Editing a minibinder against a SnoaL-like domain-containing protein

The target was a SnoaL-like domain-containing protein from Sphingomonadaceae.

Target sequence: MTPIEVALNYVAAFASGDADRVADCVTEDFRNNQMGALGSRFQGQALYRERLKGFLGRFAGLRYDVDAPFADGDRVALPYRMTATDEGRPIAIEGVMIVTVRGGHVAARDDYWDGLSYLQQMGMAPPPFDKQ

Starting binder sequence: MLKYLSVKAVIPYDLFFEAFSKLREYLDEKFDKGELSDYQFFPLSYEDGKIKVKFEFVVEKDIKEFVDAILEKFEGLEVEEVENLYN

Every structure and every effect on binding described here was computed, not measured in an experiment.

The first design changed binder Pro43 to Asn in the second strand, where the proline rested against target Tyr118, Leu119 and Met124. The edit was predicted to be severely damaging. No reliable bound arrangement emerged, perhaps because a polar amide was a poor substitute for a nonpolar ring on this hydrophobic patch.

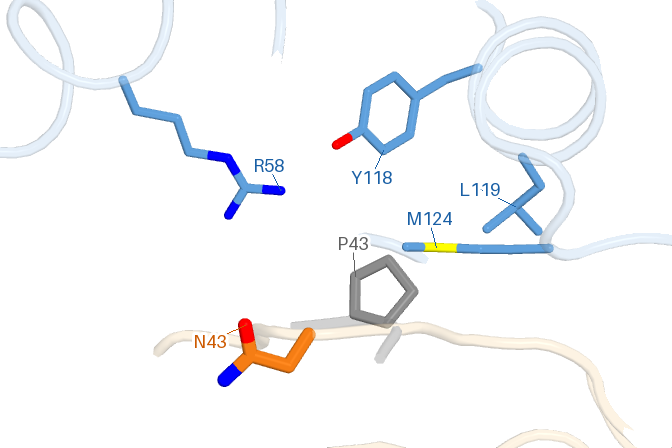
Pro43 to Asn is overlaid on the earlier pose near target Tyr118, Leu119 and Met124, with the old side chain gray, the new one orange and target residues blue. Here and below, any dashes link polar atoms that lie close in one sampled model; a bond that most other predictions lack is treated as absent in the text.

In the binder's first helix, Tyr13 lay against target Ala125 and Pro126. Changing Tyr13 to Asn was expected to give a much weaker binder. The design could not be placed on the target with confidence; asparagine was probably too short and polar to cover these residues.

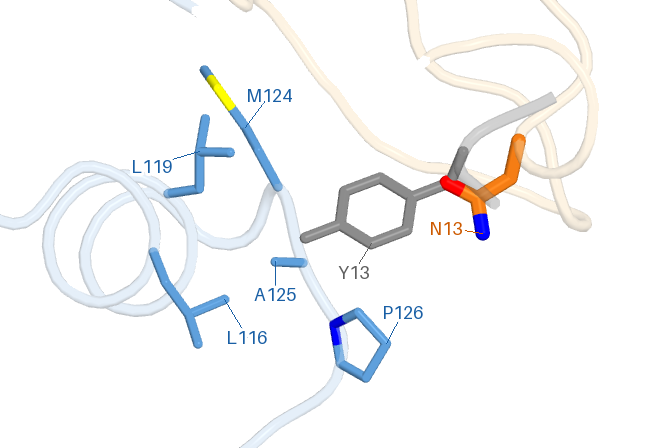
Tyr13 to Asn is shown beside target Leu116, Leu119, Ala125 and Pro126.

Another design changed Pro43 to Ser, again replacing the ring that met target Tyr118, Leu119 and Met124. This was expected to hurt badly, and the binding mode was uncertain. The two polar replacements suggested that proline's nonpolar surface, its backbone constraint, or both mattered.

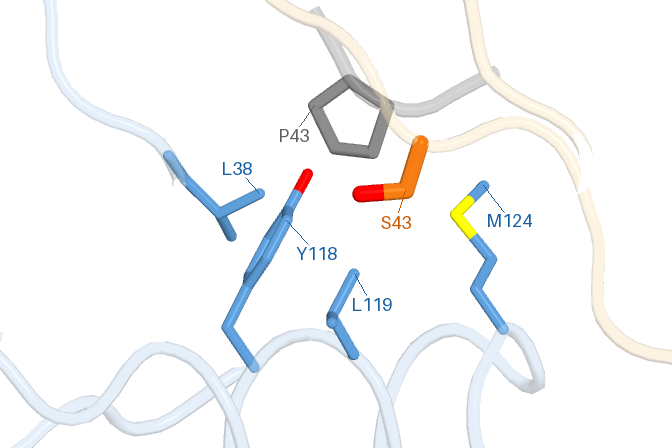
Pro43 to Ser appears with target Leu38, Tyr118, Leu119 and Met124.

Next came Asp28 to Glu, at a first-helix residue that formed a salt bridge with target Arg41. The result was expected to be a weaker binder. There was no dependable structure to inspect, but since the charge was preserved, the extra length may have suited the bridge less well.

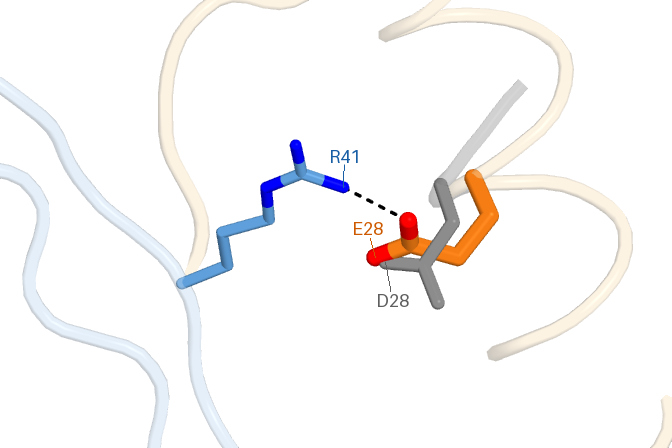
Asp28 to Glu is shown with target Arg41.

Binder Tyr46, in the second strand, covered target Met124, Ala125 and Pro126. The edit Tyr46 to Gln was predicted to be highly damaging. The complex could not be modelled confidently, though a flexible amide plausibly offered this loop less packing surface than a ring.

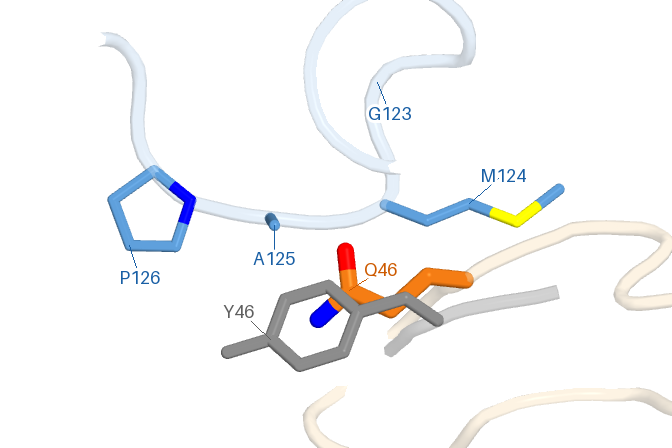
Tyr46 to Gln is drawn beside target Gly123 through Pro126.

The next design combined Tyr13 to Glu, Asp32 to His and Ser37 to Ala. Tyr13 had touched target Ala125 and Pro126, helical Asp32 had paired with target Arg41, and Ser37 in the second strand had grazed target Arg41, Phe42 and Gln43. Together the edits were expected to hurt greatly, and no trustworthy pose resulted. A charge beside nonpolar residues or the loss of a salt bridge could each have contributed.

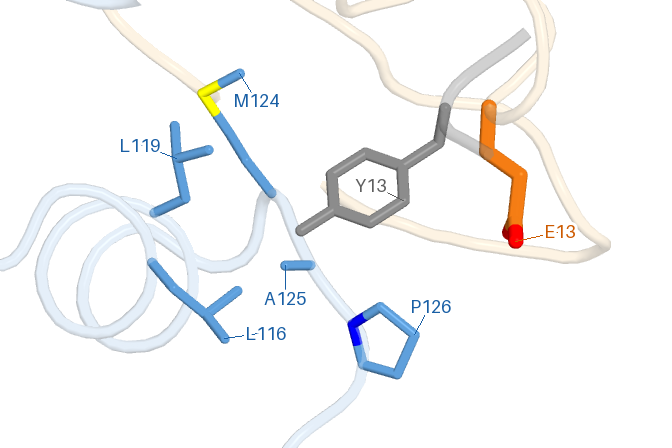
Tyr13 to Glu is shown near target Leu116, Leu119, Ala125 and Pro126.

Phe17 to Leu, Tyr46 to Trp and Glu56 to Phe were then made together. Helical Phe17 had contacted target Ala37 and Leu119, Tyr46 had covered target Met124 through Pro126, and Glu56 in the third strand had just reached target Arg51. This design was expected to be a far weaker binder. Its placement was unresolved, so contacts could not explain the result or single out an edit.

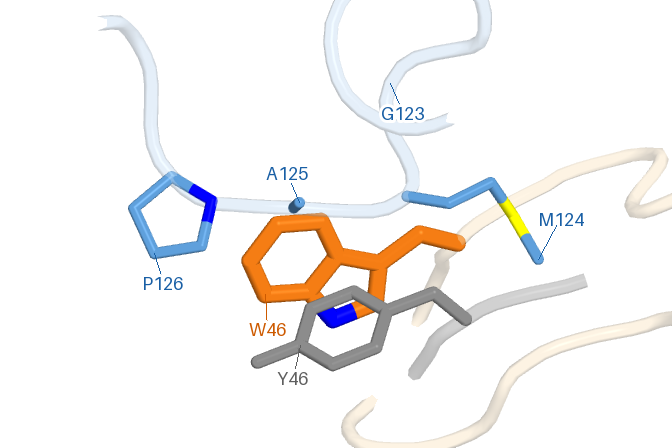
Tyr46 to Trp appears beside target Gly123 through Pro126.

Still on the starting sequence, Tyr13 to Phe removed the hydroxyl from the ring lying against target Ala125 and Pro126. The edit was predicted to be highly advantageous and was carried forward. Phe13 kept those contacts and added target Leu116 and Leu119, while binder Phe41 gained a backbone hydrogen bond with target Gly39. Without its polar tip, the ring probably settled more easily among the leucines.

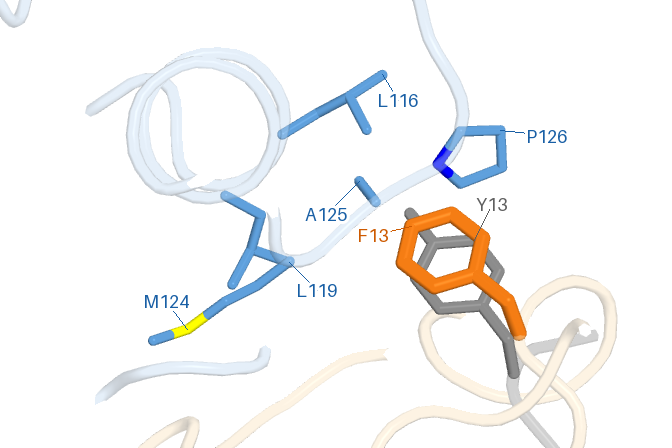
Tyr13 to Phe is shown with target Leu116, Leu119, Ala125 and Pro126.

On this background, Asp38 to Gly removed a second-strand side chain that formed a salt bridge with target Arg51. The edit was predicted to be tolerated, without a clear gain, and was not kept. Gly38 only brushed the target, but binder Ser37 gained a backbone hydrogen bond with target Gln43, which may have offset the lost bridge.

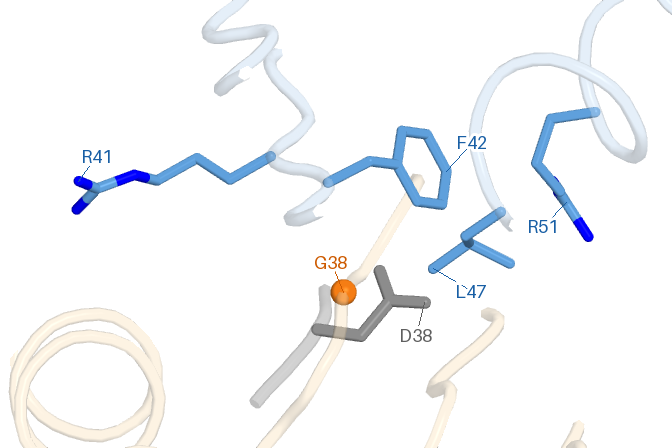
Asp38 to Gly is drawn with target Arg41, Phe42, Leu47 and Arg51.

A further design joined Asp38 to Gly with Tyr39 to Phe and Phe42 to Arg, all in the binder's second strand. Asp38 had paired with target Arg51, Tyr39 had touched target Ser40 and bonded backbone to backbone with target Arg41, and binder Phe42 had no lasting partner. The set was expected to make little difference and was dropped. Phe39 preserved the tyrosine's contacts, suggesting that the hydroxyl was dispensable. Binder Arg42 lay against target Arg58, where like charges may have cancelled any packing benefit.

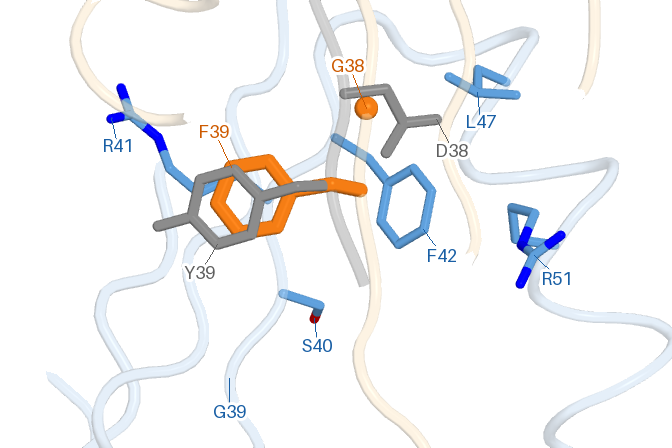
Tyr39 to Phe and Asp38 to Gly are shown near target Ser40, Arg41, Phe42 and Arg51.

Tyr39 to Phe returned alongside Phe20 to Leu and Phe41 to Ile. Tyr39 had lain along target Ser40 and Arg41, helical Phe20 had touched target Ala37, and Phe41 had met target Leu38 and the backbone of Gly39. Expected to be a stronger binder, this became the best design so far. Leu20 reached both target Ala37 and Leu38, and Phe39 retained its backbone bond, although Ile41 made only glancing contact. The smaller side chains may have fitted better around this target loop, but no edit could be credited alone.

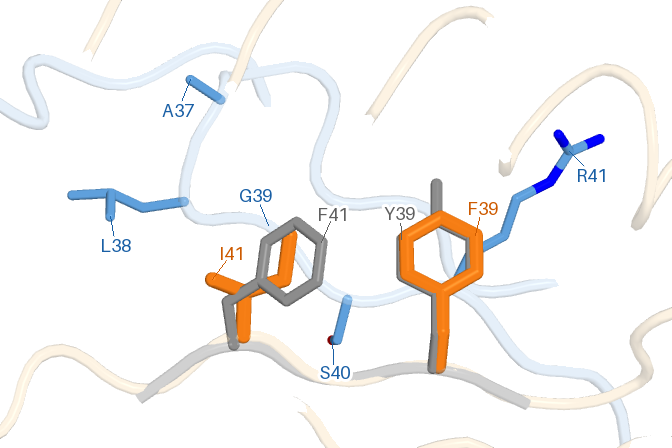
Tyr39 to Phe and Phe41 to Ile appear beside target Ala37 through Arg41.

Phe13 to His then altered the ring nestled among target Leu116, Leu119, Ala125 and Pro126. The edit was predicted to be very damaging. His13 made a hydrogen bond to the backbone of target Met124 but lost the nonpolar packing. As with the earlier edits here, the likely lesson was that this site preferred a hydrophobic ring to a polar group.

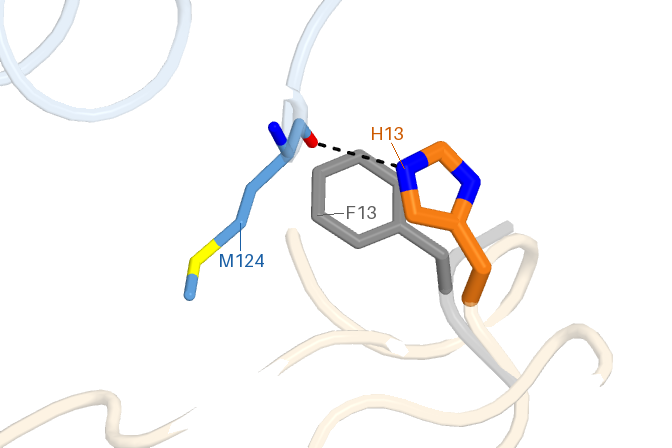
Phe13 to His is shown with target Met124, with the earlier binder overlaid on the new pose.

The following design carried Arg24 to Phe, Asp38 to Tyr and Tyr86 to Phe. From the first helix, Arg24 had hydrogen bonded to target Asn33 and the backbones of Gln34 and Gly36. Asp38 had contacted target Phe42 and Arg51, while loop residue Tyr86 had no consistent contact. The combination was expected to hurt severely. Phe24 merely rested on target Gly39, although Tyr38 met target Phe42, Leu47 and Arg51, and Phe86 also reached Leu47. The added packing apparently could not replace the arginine's hydrogen bonds and a salt bridge lost by binder Asp32.

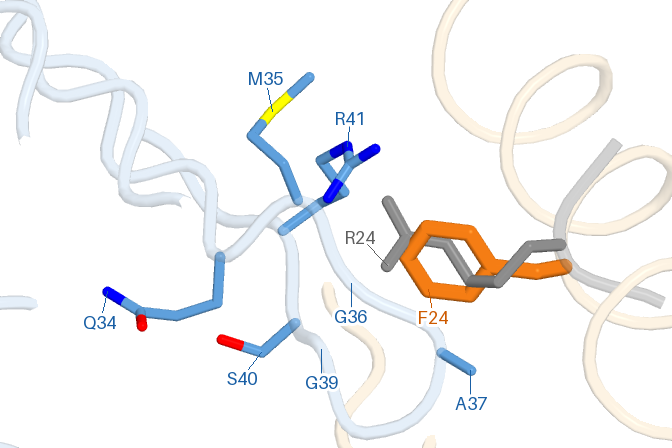
Arg24 to Phe is drawn near target Gln34, Gly36, Ala37 and Gly39.

Another combination was Arg24 to Asn, Phe31 to Met and Asp38 to Pro. Arg24 and Asp38 had the contacts just described, and helical Phe31 leaned on target Arg41 and Phe42. A much weaker binder was expected. Asn24 bonded to the backbone of target Ala37, Met31 scarcely reached target Arg41, and Pro38 met target Phe42 and Leu47. Binder Phe39 also lost its backbone bond to target Arg41. Removing Arg24 was again a plausible cause, but so were losing the aromatic ring and distorting the strand with proline.

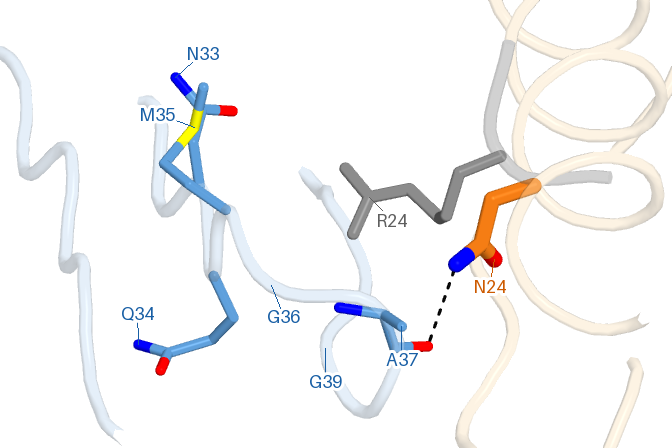
Arg24 to Asn appears with target Asn33, Gln34, Gly36 and Ala37.

Asp38 to Gly and Phe42 to Arg were next combined with Leu44 to Ile in the same binder strand. Asp38 had engaged target Phe42 and Arg51, binder Phe42 had lacked a steady partner, and Leu44 had skimmed target Met124. These edits were expected to help, and all were kept. Gly38 and Ile44 touched the target only lightly, while Arg42, again beside target Arg58, now formed a salt bridge with target Glu87. That bridge may have eased the repulsion, although the accompanying edits and background also differed from the earlier Arg42 design.

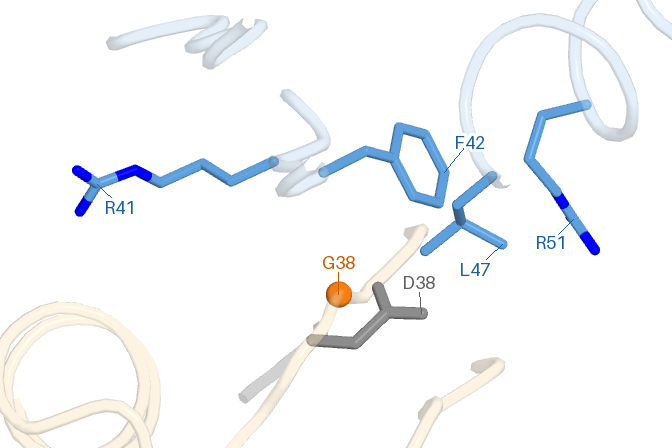
Asp38 to Gly is shown beside target Arg41, Phe42, Leu47 and Arg51.

Ala19 to Ile enlarged a first-helix residue that had no persistent target contact. The edit was predicted to be neutral and was not retained. Ile19 found no steady partner either, which probably explained the lack of effect.

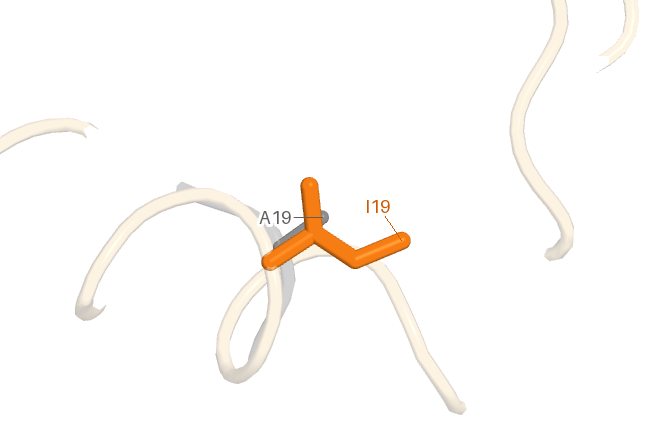
Ala19 to Ile is shown with no target residue close enough to draw.

The best design overall carried Tyr13 to Phe, Phe20 to Leu, Asp38 to Gly, Tyr39 to Phe, Phe41 to Ile, Phe42 to Arg and Leu44 to Ile. It was expected to be a far stronger binder than the starting design, and its interface was modelled with confidence.

Final binder sequence: MLKYLSVKAVIPFDLFFEALSKLREYLDEKFDKGELSGFQIRPISYEDGKIKVKFEFVVEKDIKEFVDAILEKFEGLEVEEVENLYN

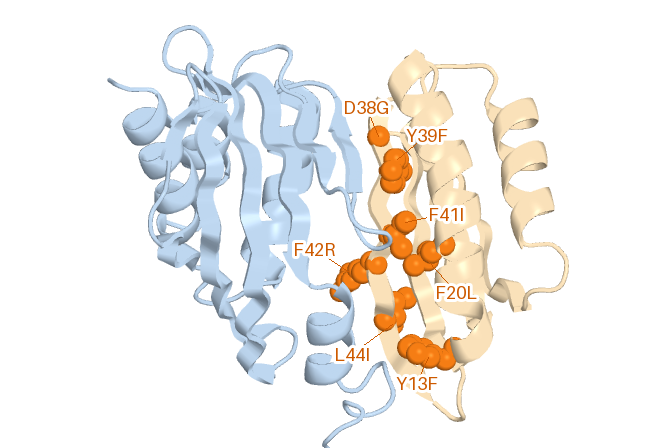
The final complex is shown with the target pale blue, the binder pale orange and the side chains that differ from the start as orange spheres.

The predictions favored hydrophobic cover for target Leu119 and the loop from Met124 to Pro126, supplied by binder Phe13, Phe17, Pro43 and Tyr46. Around target Gln34 through Leu38, they favored binder Arg24 for hydrogen bonds to the backbone, with nonpolar Phe16 and Leu20 packing nearby. Target Arg41 was served by the binder's acidic Asp28 and Asp32 and aromatic Phe31, while the backbones of binder Ser37 and Phe39 paired with target Gln43 and Arg41. Binder position 38 could do without a side chain, and Arg42 appeared most suitable when it reached target Glu87.

The predictions argued most clearly against polar replacements at binder positions 13, 43 and 46, and less strongly against lengthening Asp28. They also discouraged replacing Arg24, although that evidence came only from combined edits.